Designing a minibinder against an Escherichia coli DUF4145 domain-containing protein

The target is a DUF4145 domain-containing protein from Escherichia coli.

Target sequence: PEDIADLLAKVSALIPSHPASAVNTMRTILEMMLDSLDVPREKTVKGKIIRLSTHERITNYSDKLGPNKDAFMALKWLGNHGSHGGIKVTRPSINDACILIGHLIDFLFLESPDVTIHIERINNVYAPKKE

Starting binder sequence: SKREELEKLKRRQEEGSEEFKEAFRKAAKNDPWDDDDDDDDDDGKGGLSKKAQAQLMNILFQLDRIFEKLERKLEREILND

Backbone model:
Amino acid sequence: PEDIADLLAKVSALIPSHPASAVNTMRTILEMMLDSLDVPREKTVKGKIIRLSTHERITNYSDKLGPNKDAFMALKWLGNHGSHGGIKVTRPSINDACILIGHLIDFLFLESPDVTIHIERINNVYAPKKE
Amino acid sequence: SKREELEKLKRRQEEGSEEFKEAFRKAAKNDPWDDDDDDDDDDGKGGLSKKAQAQLMNILFQLDRIFEKLERKLEREILND
Repeated sequence: PEDIADLLAKVSALIPSHPASAVNTMRTILEMMLDSLDVPREKTVKGKIIRLSTHERITNYSDKLGPNKDAFMALKWLGNHGSHGGIKVTRPSINDACILIGHLIDFLFLESPDVTIHIERINNVYAPKKE
Repeated sequence: SKREELEKLKRRQEEGSEEFKEAFRKAAKNDPWDDDDDDDDDDGKGGLSKKAQAQLMNILFQLDRIFEKLERKLEREILND
């Protein structure tokens, strides 16, 4: 989280005058969020180490992303335009990206709130017994 | 310590916010964005429209909310120590 905070401060400084650079920095934040979810940057195929693209990280490990796969993918598409201009980056798109980053940070910090006792109490009464 | 980390995080938030505001003032003279804002509610003097200024301030608000989420997480960890 400390490295993410440094990058967020950098994004804040860049947005008003250097939006392409801000978007590139958001891409780095995206990569770090994937790291926090234990999504690997590399895989081994037949004894060779192959670096994974961000697209592959999101699509090949979507089970680690849960319901937020689409949010990660949206941030990836926005981040790609920071390096090479196809579709221009707009202020509303950056605002949406910031909202998504905030949402994903909540997801990263979602250590399972300890709801185990509530699950057990309900299941002890209402769950079917094994035969 | 966790308290030192919290103060460092608040300082980074404050520094980022101040740099945003300084860059915002500079951008008012030469808009570097190539966006699709068609709203002509300024008087044509150049610089950022009122809509563009509001859009940038909304972005700053969202960035501050992100920092607040990080700060709250760290505050909660301090209380649980």

All structures here are computed, and every statement about binding rests on prediction rather than measurement.

With Arg12Leu and Leu63Ile, the binder is expected to bind more tightly. In its first helix, Arg12 forms a salt bridge with the target's Asp6. Leu12 instead lies against target Ala5, Asp6 and Ala9, while binder Lys8 takes up the bridge. In the second helix, Ile63 keeps leucine's contacts with target Ser12 and Cys98 and adds Leu8. Either edit may help by covering more nonpolar surface, and both are carried forward.

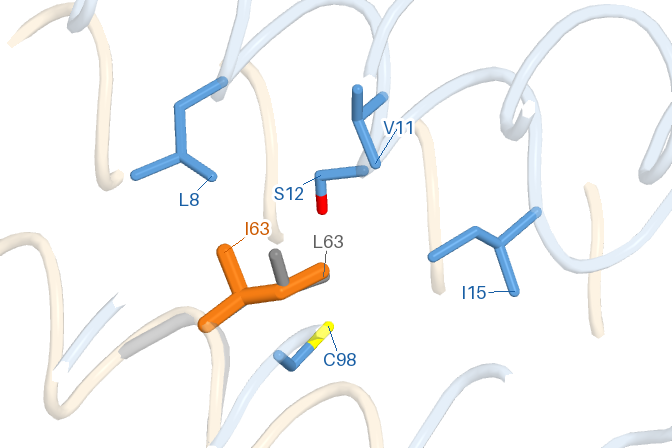
Leu63Ile near target Leu8, Ser12 and Cys98, with the old side chain gray, the new one orange and target residues blue. Dashes in these pictures mark polar contacts in a single prediction; the text follows the consensus of the predictions, so the two can differ.

Once Leu12His, Ala23Ile and Ile63Thr are introduced, the predicted binding becomes far weaker. No reliable bound arrangement emerges, so the new contacts are unknown. The edits put polar groups at two nonpolar contacts and add bulk where Ala23 meets target Pro16. Any of them could be responsible, and all are discarded.

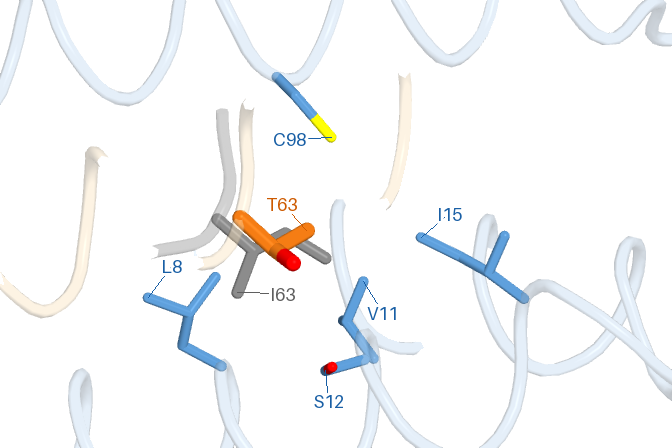
Ile63Thr beside target Leu8, Val11, Ser12, Ile15 and Cys98.

The predicted outcome of Pro32Phe and Phe67Tyr is little change in engagement of the target. In the binder's loop, Phe32 keeps proline's contact with target Ser17 but loses Pro19. Tyr67 still touches target Ala5 and Leu8 and hydrogen-bonds to the backbone of Ala5 and Ala9. Lost loop contacts may offset these bonds, and neither edit is kept.

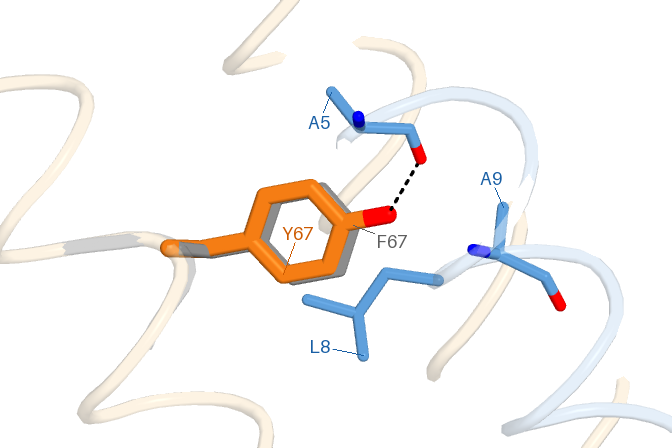
Phe67Tyr beside target Ala5, Leu8 and Ala9.

The Asp34Arg, Ala52Gln mutant should bind about as avidly as the best design so far, which stays in place. Asp34 in the loop pairs with target Lys88, whereas the positively charged Arg34 finds no lasting partner. Gln52 touches target Arg91, as alanine does. The salt bridge to Lys88 appears dispensable.

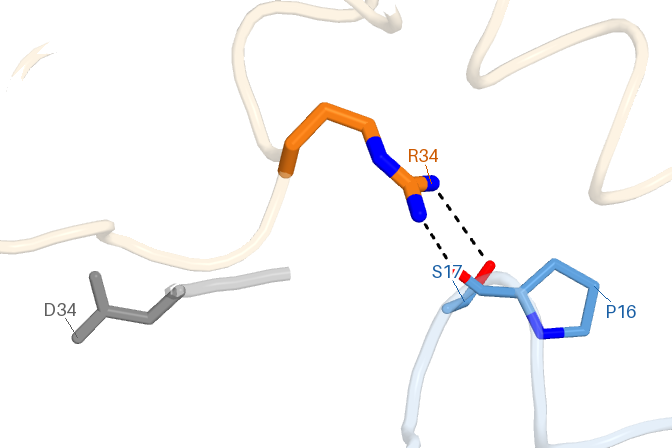
Asp34Arg with target Pro16 and Ser17, the old binder overlaid on the new pose.

The Lys8Arg, Ile63Leu variant is modelled as neither appreciably stronger nor weaker, and is set aside. Arg8 preserves the salt bridge to target Asp6, while Leu63 keeps Ser12 and Cys98 but loses Leu8. Since restoring leucine here seems to cost little, Arg12Leu is the likelier source of the first trial's gain.

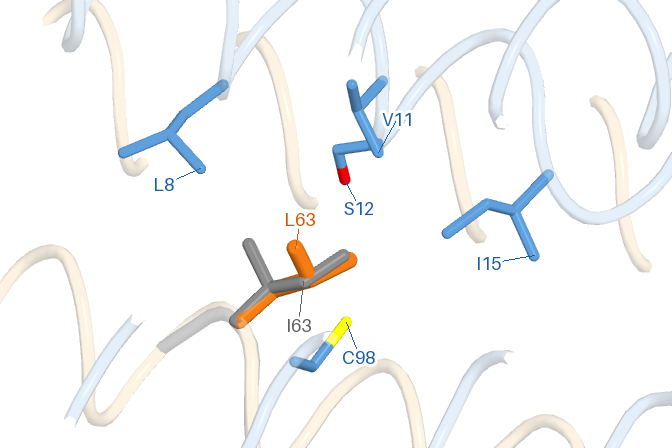
Ile63Leu beside target Leu8, Val11, Ser12, Ile15 and Cys98.

With Phe20Ile and Glu77Asp, the binder is expected to bind less tightly, so both edits are dropped. Phe20 in the first helix spans target Ser12, Ile15 and Pro16, but the smaller Ile20 reaches only Ser12. Binder Gly16 also loses its backbone hydrogen bond to Ser12. Position 77 has no persistent target contact in either form, which points to the missing ring as the probable cause.

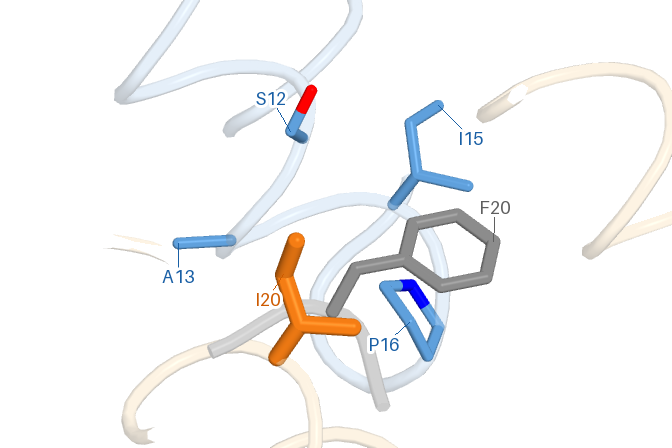
Phe20Ile beside target Ser12, Ala13, Ile15 and Pro16.

Once Ile59Phe and Lys69His are introduced in the second helix, the design becomes a far weaker binder in the model, and is not kept. Ile59 fits among target Ile15, Arg91, Ile94 and Asn95. Phe59 leaves Arg91 and Asn95 for Val11, Ser12 and Cys98, and may crowd its neighbors, since binder Phe20 and Ile63 both lose contacts. His69 reduces the salt bridge with target Asp106 to a hydrogen bond, which could also contribute.

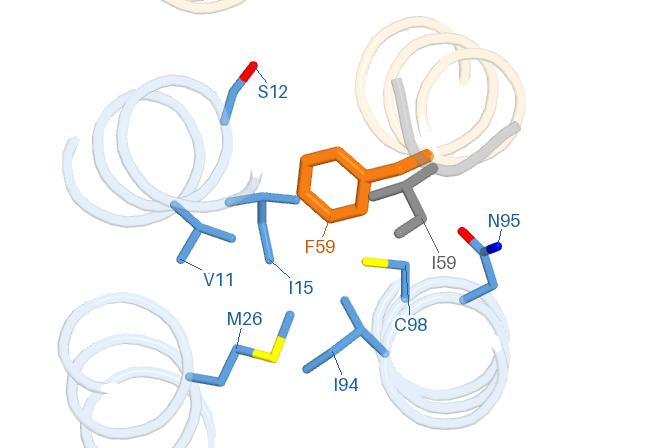
Ile59Phe among target Val11, Ser12, Ile15, Ile94, Asn95 and Cys98.

The computed outcome of Glu5Leu and Lys73Gln is essentially no change, and the best design so far stands. Leu5 replaces a negative charge near target Glu2 with a nonpolar contact. Gln73 stays against target Phe109 but gives up lysine's salt bridge to Glu111. These effects at opposite ends of the interface may be small, or may cancel.

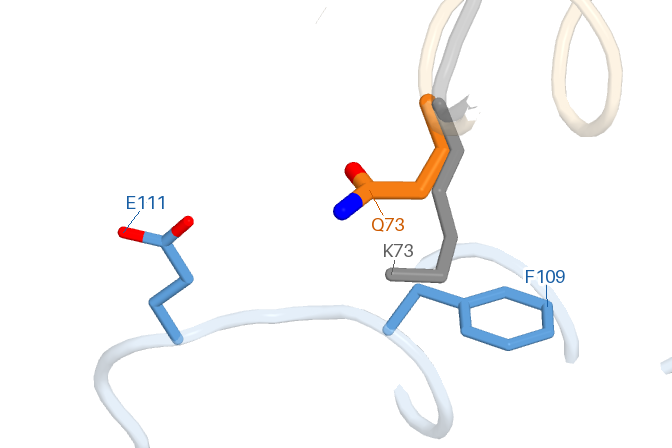
Lys73Gln beside target Phe109 and Glu111.

The Asp34Ser, Ile59Leu mutant should bind about as avidly as the best design so far, and does not replace it. Ser34 loses the bridge to target Lys88, again at no evident cost. Leu59 retains isoleucine's partners, target Ile15, Arg91, Ile94 and Asn95, suggesting that this site accepts either aliphatic side chain of that size.

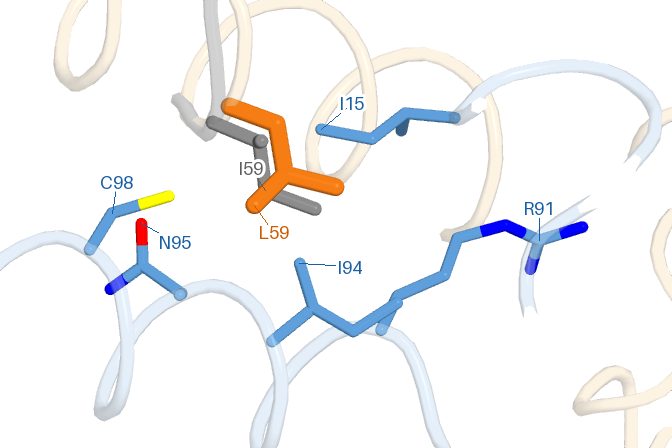
Ile59Leu among target Ile15, Arg91, Ile94, Asn95 and Cys98.

The Ala23Glu, Pro32Asn variant is predicted to be about as strong a binder as its parent, which is retained. Glu23 still touches target Pro16 and adds a hydrogen bond to Ser17. Asn32 loses proline's hold on Ser17 and Pro19, and the flanking binder residues Asp31 and Trp33 shed contacts too. The new bond may merely balance a looser loop.

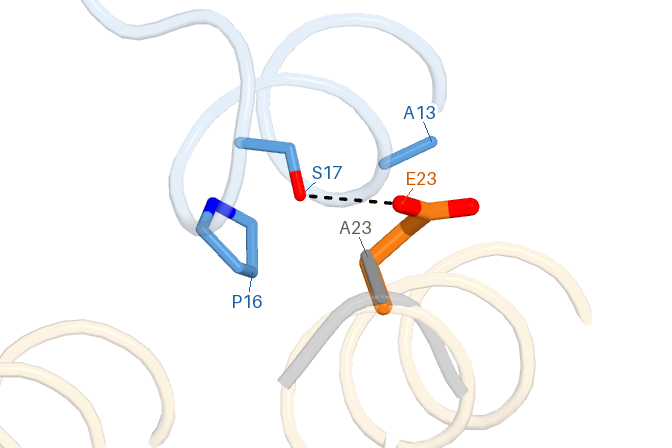
Ala23Glu beside target Ala13, Pro16 and Ser17.

With Leu9Phe and Asp35Phe, the binder is expected to bind about as tightly, and neither edit is adopted. Leu9 only grazes target Ala5, whereas Phe9 rests against both Ala5 and Glu2. In the loop, Phe35 trades a salt bridge with target Arg91 for contact with the same residue, and binder Asp31 loses its bridge as well. Extra aromatic surface at these margins brings no apparent net benefit.

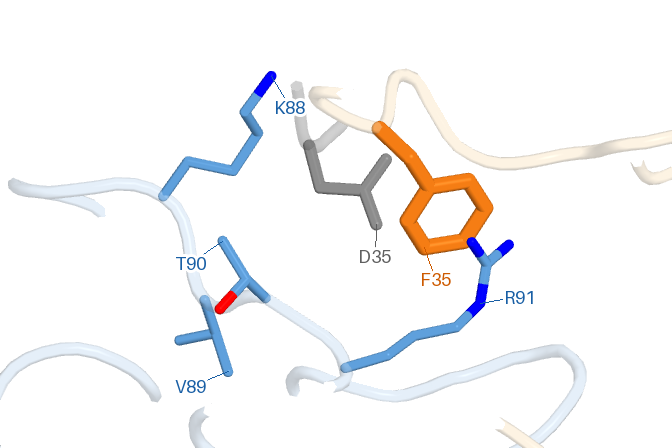
Asp35Phe beside target Lys88, Val89, Thr90 and Arg91.

Once Leu56Ile and Leu70Lys are introduced, predicted binding falls sharply, and both are discarded. Before the edits, Leu56 touches target Arg91, and Leu70 covers Ile105 and Phe109. Afterward, the binder cannot be placed with confidence. Forcing a charge against that hydrophobic pair is a plausible cause, although the branching of Ile56 may also disturb the second helix.

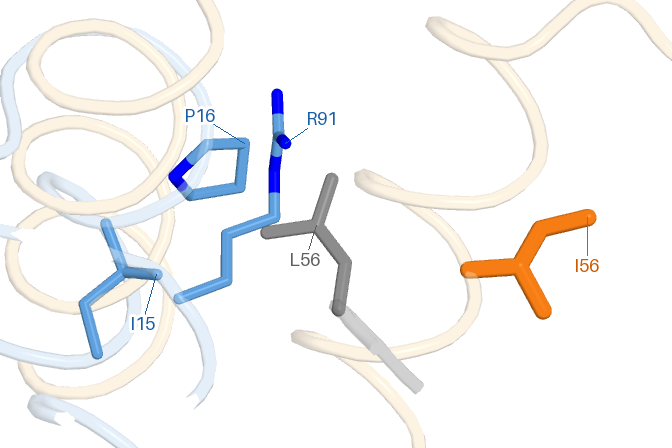
Leu56Ile near target Ile15, Pro16 and Arg91, the variant overlaid on the earlier design's pose.

The modelled outcome of Ala23Gly, Phe67Leu and Lys69Tyr is little change, so none is carried forward. Gly23 only brushes target Pro16 and Ser17, and Leu67 keeps Ala5 and Leu8 but loses Ala9. Tyr69 replaces the salt bridge to target Asp106 with a hydrogen bond and leans on Ile105. That bridge thus seems replaceable, which shifts suspicion for the earlier loss toward Ile59Phe.

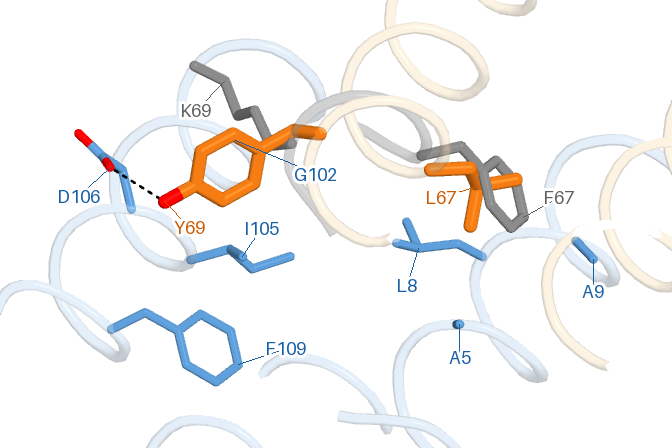
Lys69Tyr and Phe67Leu with target Ala5, Leu8, Ala9, Ile105 and Asp106.

The Lys8Arg, Trp33Phe, Asp36Glu mutant should bind more avidly than the best design so far, and all three edits are carried forward. Arg8 keeps the bridge to target Asp6, and position 36 has no stable contact before or after. Phe33 gives up tryptophan's hydrogen bonds to the backbone of target Ile15 and Pro16 but remains among Pro19, Val89, Thr90, Arg91 and Ile94. The smaller ring may fit this site more easily, though the contacts alone do not explain the gain and the edit is not isolated.

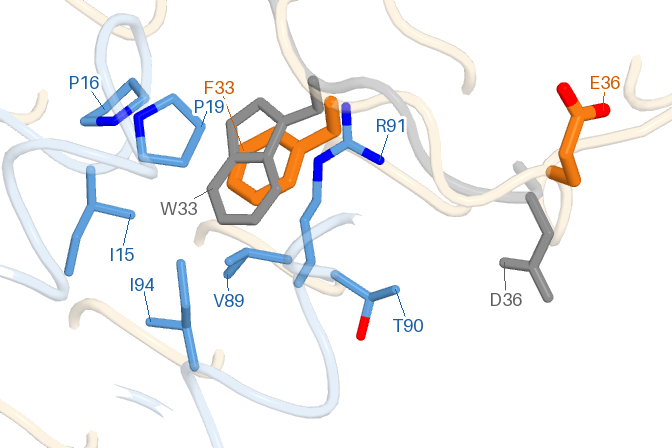
Trp33Phe and Asp36Glu with target Ile15, Pro19, Val89, Arg91 and Ile94.

The Ile63Ala, Lys73Arg variant is predicted to be by far the weaker binder, and is set aside. Arg73 touches target Phe109 as lysine does. Ala63, however, loses target Leu8 and Cys98 and scarcely reaches Ser12. A gap in the middle of the interface is the likely cause, consistent with the loss in the variant carrying the small, polar Thr63.

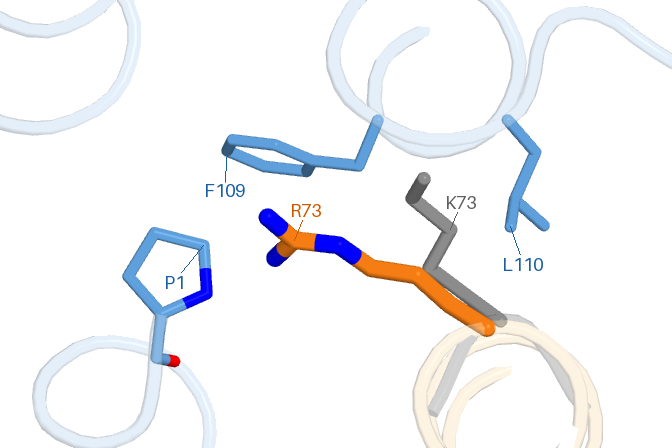
Lys73Arg beside target Pro1, Phe109 and Leu110.

With Leu12Arg and Phe33Trp, the binder is expected to bind less tightly, and both reversions are dropped. Arg12 regains its bridge to target Asp6 but loses Ala9, while binder Arg8 loses its own bridge. Trp33 recovers its backbone hydrogen bonds but misses target Val89. The result supports keeping Leu12 and Phe33 together without separating their contributions.

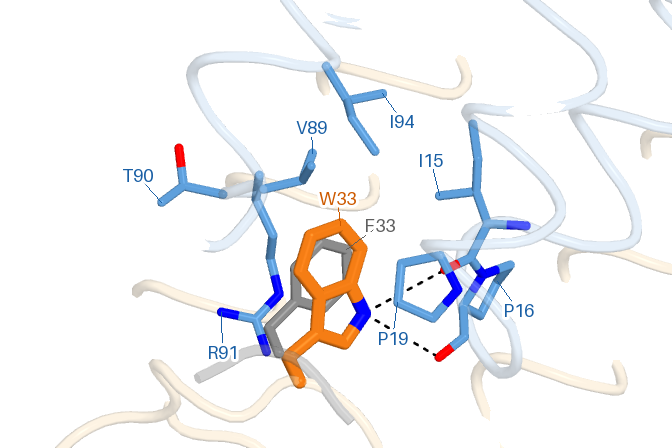
Phe33Trp among target Ile15, Pro16, Pro19, Val89, Arg91 and Ile94.

The best design overall carries Lys8Arg, Arg12Leu, Trp33Phe, Asp36Glu and Leu63Ile. Its interface is modelled with confidence, and it is predicted to bind more tightly than the starting design.

Final binder sequence: SKREELERLKRLQEEGSEEFKEAFRKAAKNDPFDDEDDDDDDDGKGGLSKKAQAQLMNILFQIDRIFEKLERKLEREILND

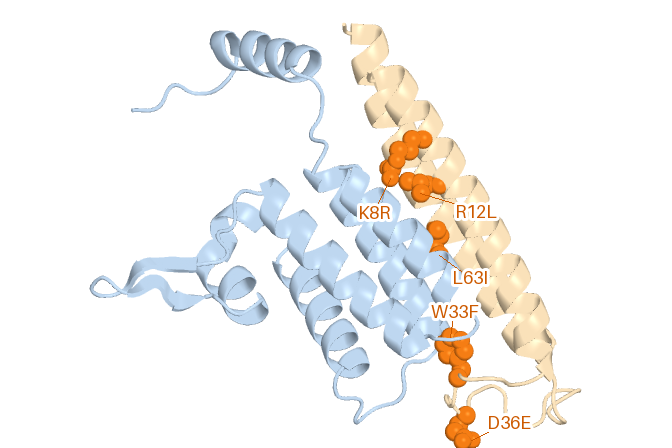
The final complex, with the target pale blue, the binder pale orange and side chains that differ from the start as orange spheres.

Against this target, the predictions favor a well-filled nonpolar interface, though each position is judged from combined edits. The binder's second helix does best with isoleucine or leucine at 59, near target Ile15 and Ile94, and at 63, near Ser12 and Cys98, and with leucine at 70 against Ile105 and Phe109. The first helix favors Leu12 over target Ala5 and Ala9, a basic residue at 8 for Asp6, and Phe20 across Ile15 and Pro16. The loop favors Phe33 between target Pro19 and Ile94.

Salt bridges from binder positions 34, 35, 69 and 73 appear replaceable, and added hydrogen bonds bring no clear predicted gain. The changes to avoid are those that accompany the predicted losses: a small or polar residue at 63, a bulky ring at 59, a charge at 70, and removal of the ring at 20.